A tyrosine stands out in the binding site of UPF0335 protein SAMN06295910_1342: it is the only aromatic residue on the site's helices, amid aliphatic and charged neighbors. The starting binder has two helices joined by a loop rich in glycine and aspartate. All structures and binding outcomes here are computed, not measured.

Target sequence: MAEGTVAADELRLLIERIERLEEEKKAIADDVKDVYGEAKARGYDTKTMRAIVRLRKMEKNARDEAEALLETYKAALGLG

Starting binder: PSLIDLLIAYLDYMLMELGPFLAYALFGIGAGDDDVVVDGGDGDEGPLGEAIAAKYLRKFDRFKNSVNDVKSDLRDLRDRLERASS

Structure prediction before any mutation:
Amino acid sequence: MAEGTVAADELRLLIERIERLEEEKKAIADDVKDVYGEAKARGYDTKTMRAIVRLRKMEKNARDEAEALLETYKAALGLG
Amino acid sequence: PSLIDLLIAYLDYMLMELGPFLAYALFGIGAGDDDVVVDGGDGDEGPLGEAIAAKYLRKFDRFKNSVNDVKSDLRDLRDRLERASS
């Protein structure tokens, strides 16, 4: 059996796990941001708000780059 | 570099982004780097309190363990492919 075929299936499953991890990361980050948004409405700590804005910008850029690369590789591997 | 190497680097990036975000958001740790510059605070427990911090630290630990599991599987796959191709 060609090891490349087994490797492609394995890689597909790992990419699906990575996609779930992306969703979990976003959920954790969004949940914490929502808690801080409530704190802002009640009297907030500005250092936390500025850090959240900074991290949101970084997460978006990194996600956009990674998604573009993953789409290229998914097409090459026949995943979508 | 292979697709596998790029995926490993992407996983490392996710940890590098989420970990410091949580350390800062939950405990105020990380002020002093040029990317995380905020007004000083004196919350040893952090702005949200220790009980909330513990909740999200557990979520991060699960996430980190899951990321490390995928990285290990990716490295194993890469090593097997390198043996098969040499």
């Amino acid at each position: 059996m060609a090891e490349g075929t087994v490797a492609a299936d394995e890689l597909r499953l790992l990419i699906e796990r990575i996609e779930r991890l992306e969703e979990e990361k976003k959920a954790i980050a969004d949940d914490v941001k929502d808690v801080y948004g409530e704190a802002k409405a009640r009297g907030y700590d500005t250092k936390t708000m500025r850090a959240i804005v900074r991290l949101r910008k970084m997460e978006k850029n990194a996600r956009d780059e990674a998604e573009a690369l993953l789409e290229t590789y998914k097409a090459a591997l026949g995943l979508g | 570099p292979s697709l596998i190497d790029l995926l490993i680097a992407y996983l490392d990036y996710m940890l590098m982004e989420l970990g410091p975000f949580l350390a800062y958001a939950l405990f105020g740790i990380g002020a002093g780097d040029d990317d995380v510059v905020v007004d000083g605070g004196d919350g040893d427990e952090g702005p949200l309190g220790e009980a909330i911090a513990a909740k999200y630290l557990r979520k991060f630990d699960r996430f980190k363990n899951s990321v490390n599991d995928v990285k290990s599987d990716l490295r194993d796959l890469r090593d097997r492919l390198e043996r098969a191709s040499s």

Each step mutates the parent sequence, meaning the best design so far, and is compared with it. Mutations are always in the binder, and target residues are identified as such.

## Step 1

What does p.Tyr24Ser + p.Lys59Leu do, with one mutation in each helix?

Result: Predicted binding is about the same, and the parent stays. Neither tyrosine nor serine at 24 holds a steady contact. Lys59 packs against target Ile28, whereas leucine only grazes it in a shifted pose, so the more hydrophobic residue brings no extra packing.

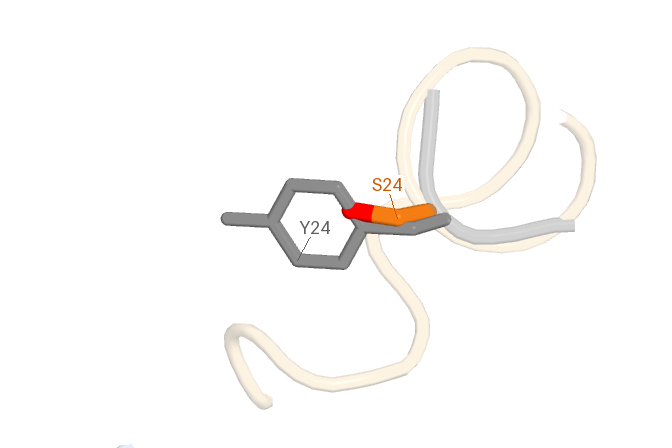
p.Tyr24Ser, with no target residue near enough to draw; close-ups show old side chains gray, new ones orange and target residues blue. Throughout, dashed lines are the polar contacts of just the one model drawn; only those that persist from model to model count as bonds in the text.

## Step 2

How does the first helix respond to p.Tyr13Arg + p.Ala25Gln?

Result: Predicted binding is stronger, and both mutations enter the parent sequence. Ala25 only brushes target Val32 and Tyr36, while the longer glutamine packs on Val32 as the pose shifts. Position 13 has no steady contact before or after. The added reach may help, but neither mutation is tested alone.

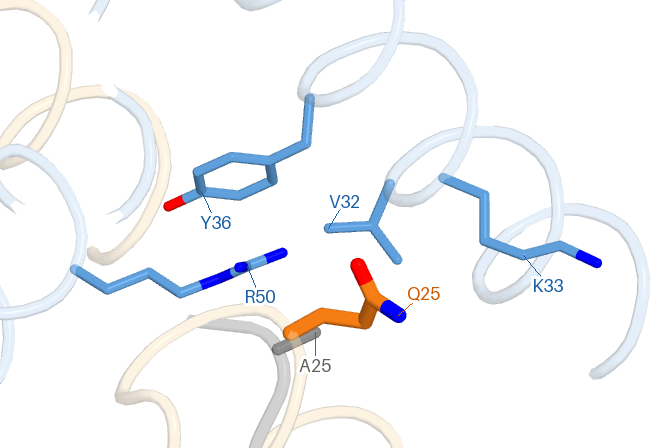
p.Ala25Gln with target Val32, Lys33, Tyr36 and Arg50.

## Step 3

What follows from the more polar residues of p.Tyr10Asp + p.Val70Thr?

Result: The pair is favored by the calculation and carried forward. Tyr10 packs on target Ile18 and Glu22 and hydrogen-bonds to Glu22; aspartate merely skims Ile18. Val70 packs on target Arg17, Ile18 and Leu21, whereas threonine's hydroxyl allows a hydrogen bond to Arg17.

In the shifted pose, binder Arg13 forms a salt bridge with target Glu22, though close to the like-charged target Lys25, and binder Gln25 hydrogen-bonds to target Arg50. These polar links may outweigh the lost packing.

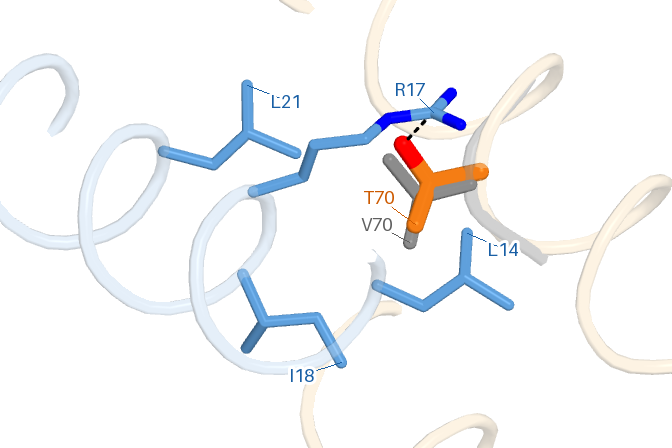
p.Val70Thr with target Leu14, Arg17, Ile18 and Leu21.

## Step 4

How does p.Glu50Ala + p.Tyr56His fare in the second helix?

Result: This variant is expected to be a much weaker binder and is dropped. Alanine cannot keep Glu50's salt bridge to target Arg56. Histidine retains Tyr56's hydrogen bond to target Asp31 and packing on Val32, but no longer packs on Asp31 or Val35. The pose shifts, also breaking binder Arg13's salt bridge. Either mutation could be responsible.

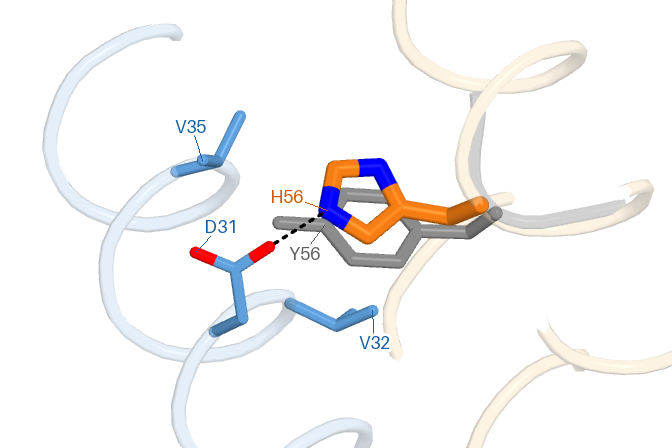
p.Tyr56His with target Asp31, Val32 and Val35.

## Step 5

What happens when p.Phe21Lys + p.Gln25Arg adds positive charge to the first helix?

Result: Predicted binding is far weaker, so the parent stands. Phe21 lies against target Ala29, Val32 and Lys33; lysine finds no stable partner. Arginine gives up Gln25's packing on target Val32 and hydrogen bonds to Arg50, only brushing Lys33 and Tyr36 in a shifted pose. Repulsion from the target's basic residues may contribute.

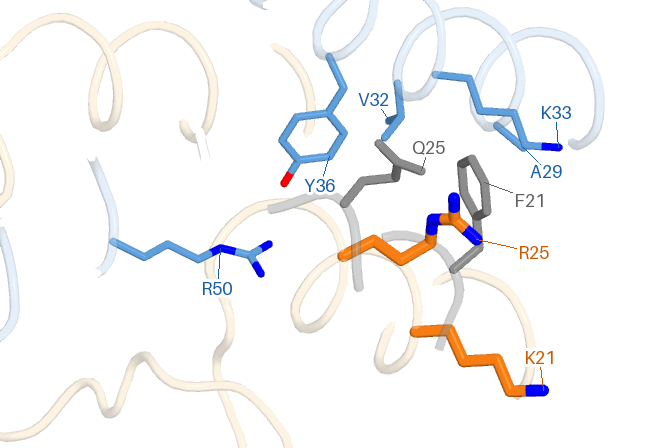
p.Phe21Lys + p.Gln25Arg with target Ala29, Val32, Lys33, Tyr36 and Arg50.

## Step 6

What is the effect of p.Leu18Tyr, in the middle of the first helix?

Result: The calculation strongly disfavors it, and leucine stays. Leu18 packs on target Lys25 and Ile28, but tyrosine keeps only Lys25. The pose moves, and binder Phe21 loses target Val32 and Lys33. This lone mutation suggests that the large ring does not fit where leucine does.

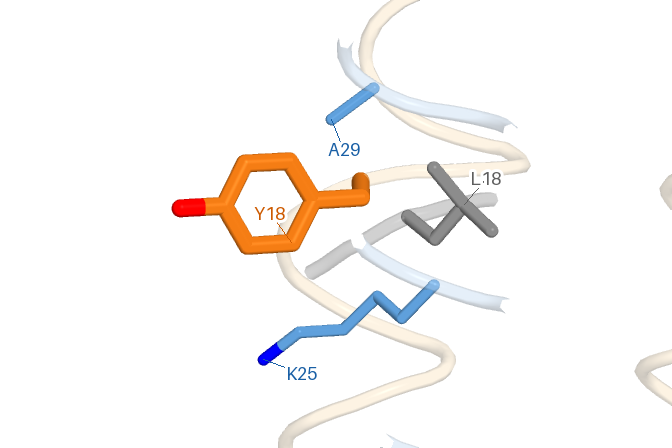
p.Leu18Tyr with target Lys25 and Ala29.

## Step 7

Where does p.Leu22Gly + p.Lys64Asn, one mutation per helix, leave the design?

Result: It is far inferior by the score and is discarded. Glycine removes Leu22's packing on target Ile28 and Val32, and the pose shifts. Position 64 has no steady contact either way. Lost hydrophobic packing is the likelier cause, though both replacements can also destabilize helices.

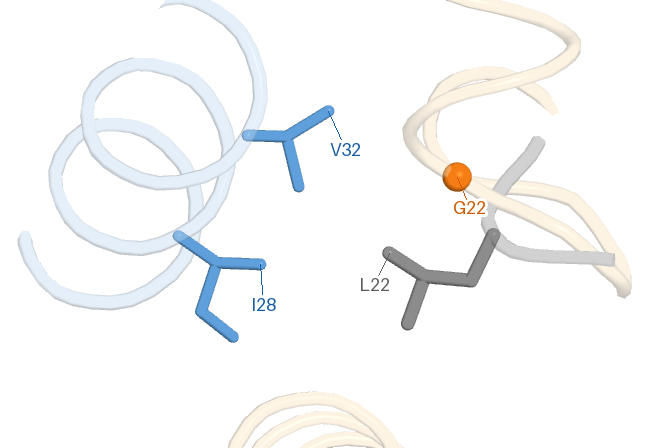
p.Leu22Gly with target Ile28 and Val32.

## Step 8

How does the binder's loop respond to p.Val38Met?

Result: Predicted binding is weaker, and valine is retained. Val38 nestles against target Ala51, Ile52 and Leu55, while methionine makes no lasting contact. The pose shifts and binder Gln25 loses its hydrogen bonds to target Arg50. The flexible chain may settle less readily on this hydrophobic patch.

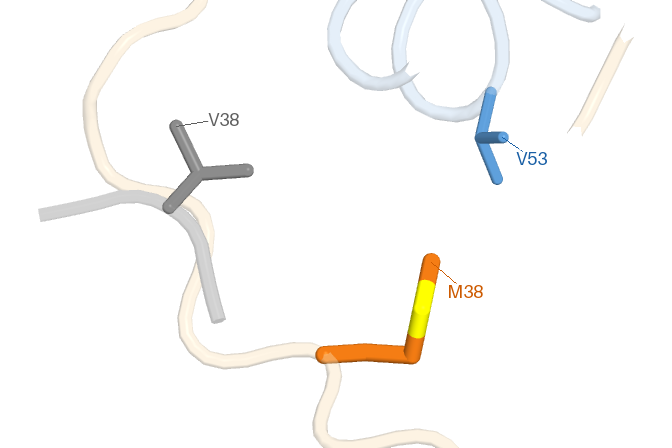
p.Val38Met with target Val53.

## Step 9

What does p.Glu45Ser do at the start of the second helix?

Result: The calculation shows no clear preference, leaving the parent unchanged. Glu45 packs on target Tyr44 and Met49; the shorter serine only grazes these and Ile52. That packing appears dispensable.

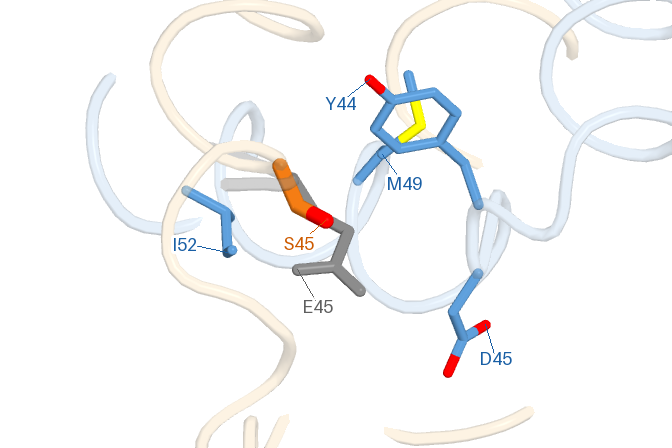
p.Glu45Ser with target Tyr44, Asp45, Met49 and Ile52.

## Step 10

What comes of p.Pro20Trp within the first helix?

Result: The variant is expected to be a weaker binder, so proline remains. Neither residue contacts the target steadily. The pose shifts, costing binder Leu22 its packing on target Ile28 and binder Gln25 a hydrogen bond to target Arg50. The effect seems indirect, perhaps through the helix shape that proline imposes.

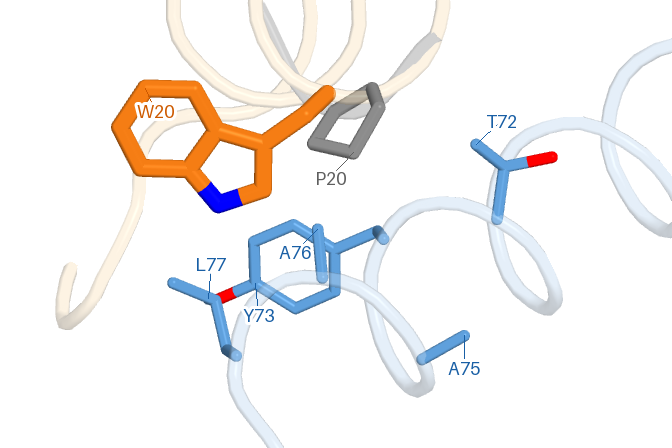
p.Pro20Trp with target Thr72, Tyr73, Ala75, Ala76 and Leu77.

## Step 11

And what of p.Pro47Arg, early in the second helix?

Result: It is superior by the score and joins the parent sequence. Pro47 has no steady contact in the parent, and arginine barely reaches target Arg56. However, the binder's loop gains backbone hydrogen bonds, from Asp33 to target Arg54 and from Gly41 to target Arg56. Arginine's own contact explains little; the mutation may instead let the loop settle.

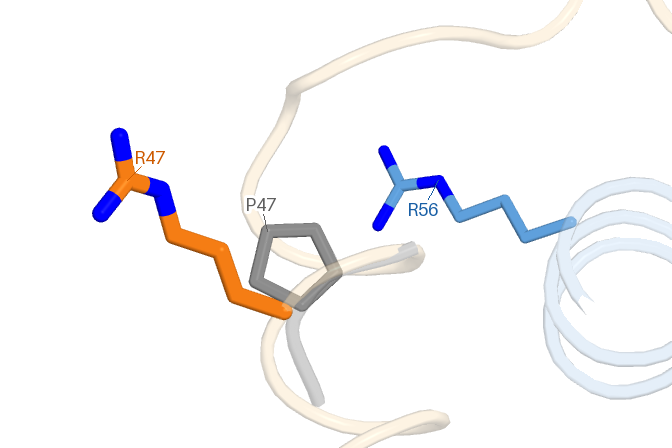
p.Pro47Arg with target Arg56.

## Step 12

How does p.Phe27Thr + p.Gly41Ala, in the first helix and loop, compare?

Result: Predicted binding hardly changes, and neither mutation is kept. Threonine preserves Phe27's packing and backbone hydrogen bond with target Arg54 but loses Val53 and Lys57. Alanine trades Gly41's backbone hydrogen bond to target Arg56 for glancing contact with Ile52 and Arg56. Neither the ring nor that bond appears essential.

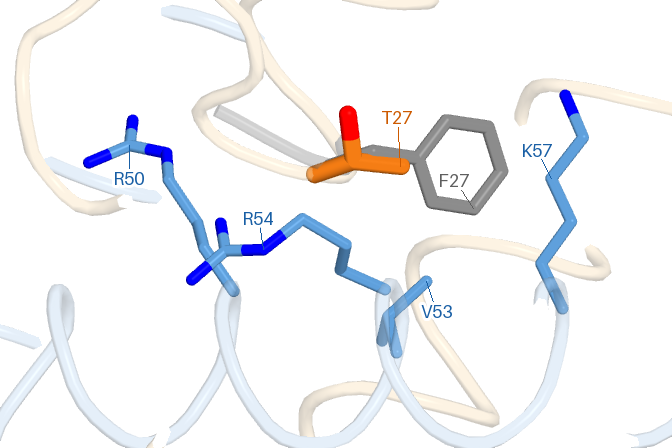
p.Phe27Thr with target Arg50, Val53, Arg54 and Lys57.

## Step 13

What happens when p.Val36Ala + p.Leu48Val shortens side chains in the loop and second helix?

Result: The score is about level, and the parent stays. Val36 packs on target Ala51, whereas alanine just brushes target Lys47. Valine at 48 keeps leucine's packing on target Tyr44 and Met49, suggesting that a smaller hydrophobic group suffices.

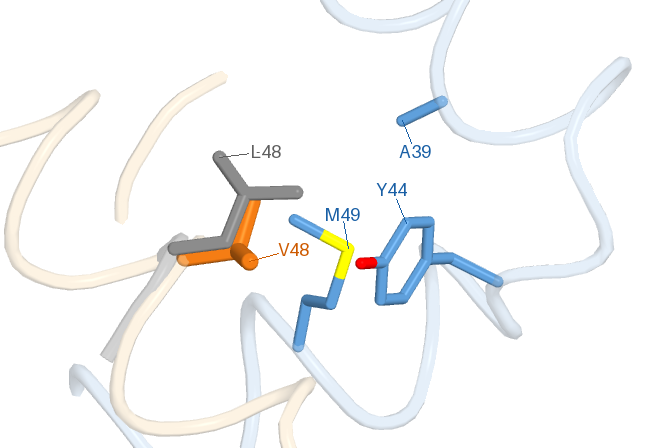
p.Leu48Val with target Ala39, Tyr44 and Met49.

## Step 14

What does the first helix make of p.Leu7Ile + p.Glu17Gln?

Result: A comparable binder is expected, so nothing is carried forward. Leu7 packs on target Ile15 and Ile18; isoleucine only skims Ile18. Glutamine replaces Glu17's salt bridge to target Lys25 with a hydrogen bond and keeps the packing. A neutral partner may be enough for this lysine.

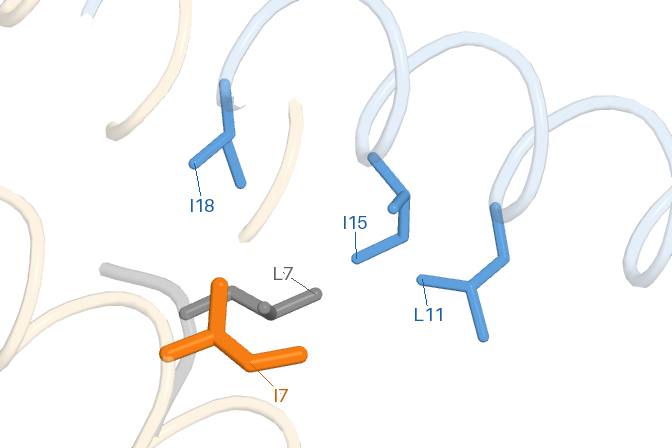
p.Leu7Ile with target Leu11, Ile15 and Ile18.

## Step 15

How does the second helix take p.Val67Pro + p.Leu74Trp?

Result: The pair is heavily disfavored by the calculation and rejected. In the parent, Val67 lightly touches target Leu21 and Leu74 packs on target Leu14. The variant cannot be placed reliably, so its contacts are unknown. Proline may break the helix, or tryptophan may crowd the interface.

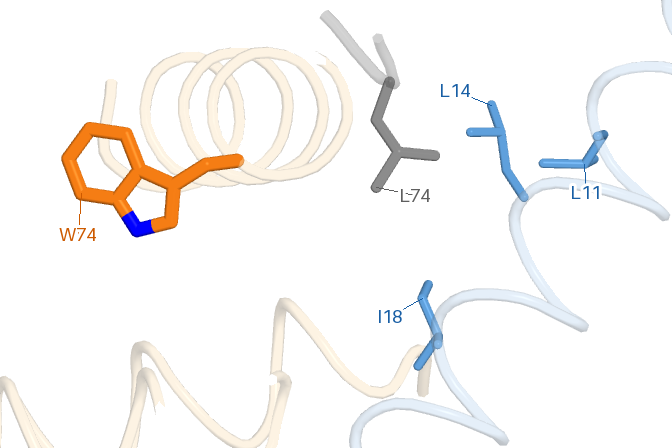
p.Leu74Trp, overlaid on the parent's pose, with target Leu11, Leu14 and Ile18.

## Step 16

What follows when p.Phe21Ser + p.Tyr56Trp changes an aromatic residue in each helix?

Result: Predicted binding is much weaker, and the parent is retained. Serine loses Phe21's packing on target Ala29, Val32 and Lys33. Tryptophan still packs on target Asp31 and Val32, but lacks Tyr56's hydrogen bond to Asp31 and contact with Val35. Both mutations strip contacts from one region, and their effects cannot be separated.

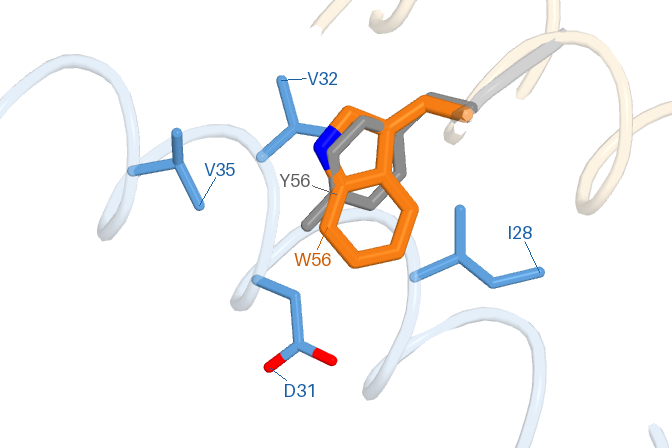
p.Tyr56Trp with target Ile28, Asp31, Val32 and Val35.

## Step 17

What is the effect of two charges in the first helix, p.Leu7Glu + p.Phe21Arg?

Result: The design scores about the same, leaving the parent in place. Glutamate keeps target Ile18 but loses Ile15. Arginine keeps only target Ala29 of Phe21's partners, while binder Leu26 takes up packing on target Val32. That contact also appears in steps 5 and 16, so it cannot explain the tolerance. Position 21 apparently needs no ring, and arginine's hold on Ala29, which lysine and serine lack, may matter.

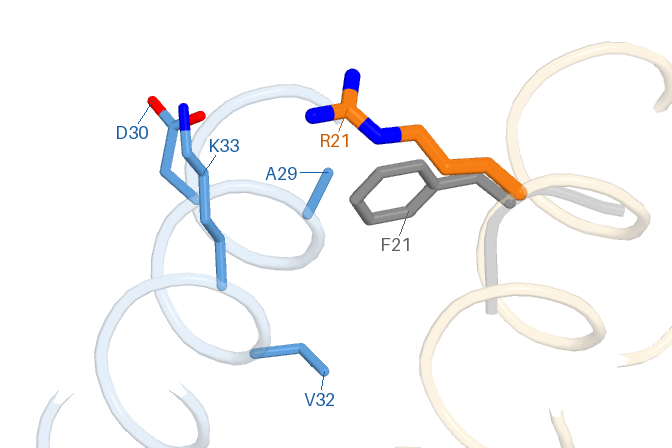
p.Phe21Arg with target Ala29, Asp30, Val32 and Lys33.

## Step 18

How does p.Val38Phe + p.Phe63Tyr fare in the loop and second helix?

Result: The calculation is roughly indifferent, and the parent stays. Phenylalanine at 38 packs on target Thr48 instead of Ala51 and Ile52; unlike methionine, it finds a partner. Tyrosine preserves Phe63's packing on target Leu21, Glu24, Lys25 and Ile28 and adds a hydrogen bond to the Leu21 backbone, without net benefit for the pair.

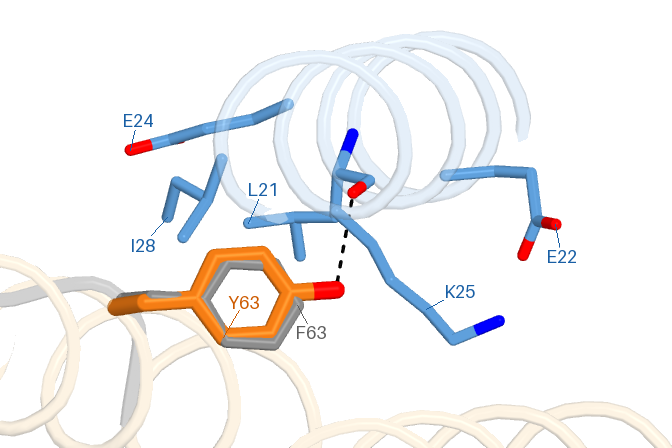
p.Phe63Tyr with target Leu21, Glu22, Glu24, Lys25 and Ile28.

## Step 19

What does p.Leu7Arg + p.Asp73Phe do, with one mutation in each helix?

Result: Predicted binding is similar, and neither mutation is adopted. Arginine, like glutamate at 7, keeps target Ile18 and loses Ile15. Phenylalanine retains Asp73's packing on target Leu14 and replaces its salt bridge to Arg17 with packing, which may compensate. Binder Arg13 also loses its salt bridge, without evident cost.

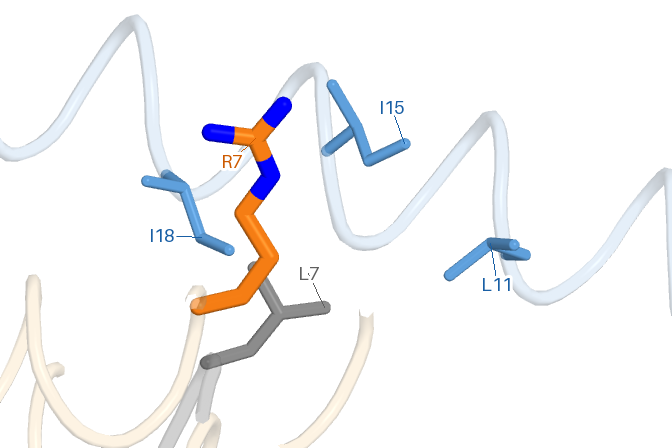
p.Leu7Arg with target Leu11, Ile15 and Ile18.

## What the target wants

The best design comes from step 11 and carries p.Tyr10Asp + p.Tyr13Arg + p.Ala25Gln + p.Pro47Arg + p.Val70Thr. Its predicted binding is far stronger than the starting binder's, and its interface is modelled with confidence.

Final binder: PSLIDLLIADLDRMLMELGPFLAYQLFGIGAGDDDVVVDGGDGDEGRLGEAIAAKYLRKFDRFKNSVNDTKSDLRDLRDRLERASS

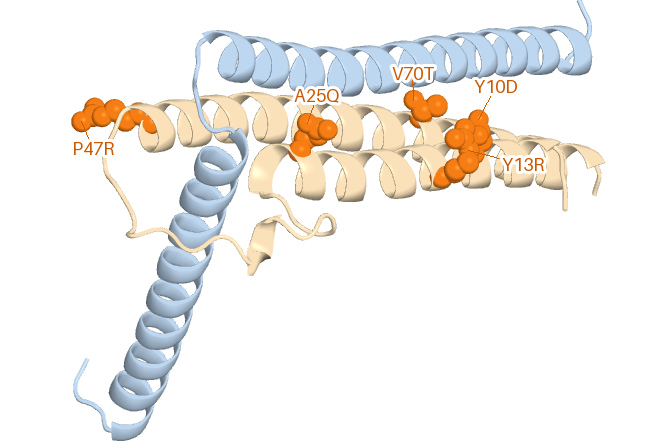
The whole final complex, with the target pale blue, the binder pale orange and side chains that differ from the start as orange spheres.

The predictions favor hydrophobic cover along target Leu21, Ile28, Val32 and Val35. Binder Leu18 has the clearest individual support, while paired mutations suggest keeping Leu22 and Tyr56. Position 63 accepts either phenylalanine or tyrosine, and position 21 seems to need a side chain that packs on target Ala29. In the loop, Val38 suits target Ala51 and Ile52.

Around this core, the favored designs offer polar partners to the target's arginines: Gln25 for Arg50, Glu50 for Arg56, Thr70 for Arg17, and loop backbone bonds for Arg54 and Arg56. Arginine is preferred to proline at binder position 47. Binder positions 7, 17, 27, 36, 45, 48 and 73 tolerate the replacements tried.

The calculations argue against tyrosine at binder position 18, tryptophan at 20 and methionine at 38. With less certainty about the individual mutation responsible, they also disfavor emptying position 22, removing the acid at 50, placing arginine at 25, and combining proline at 67 with tryptophan at 74.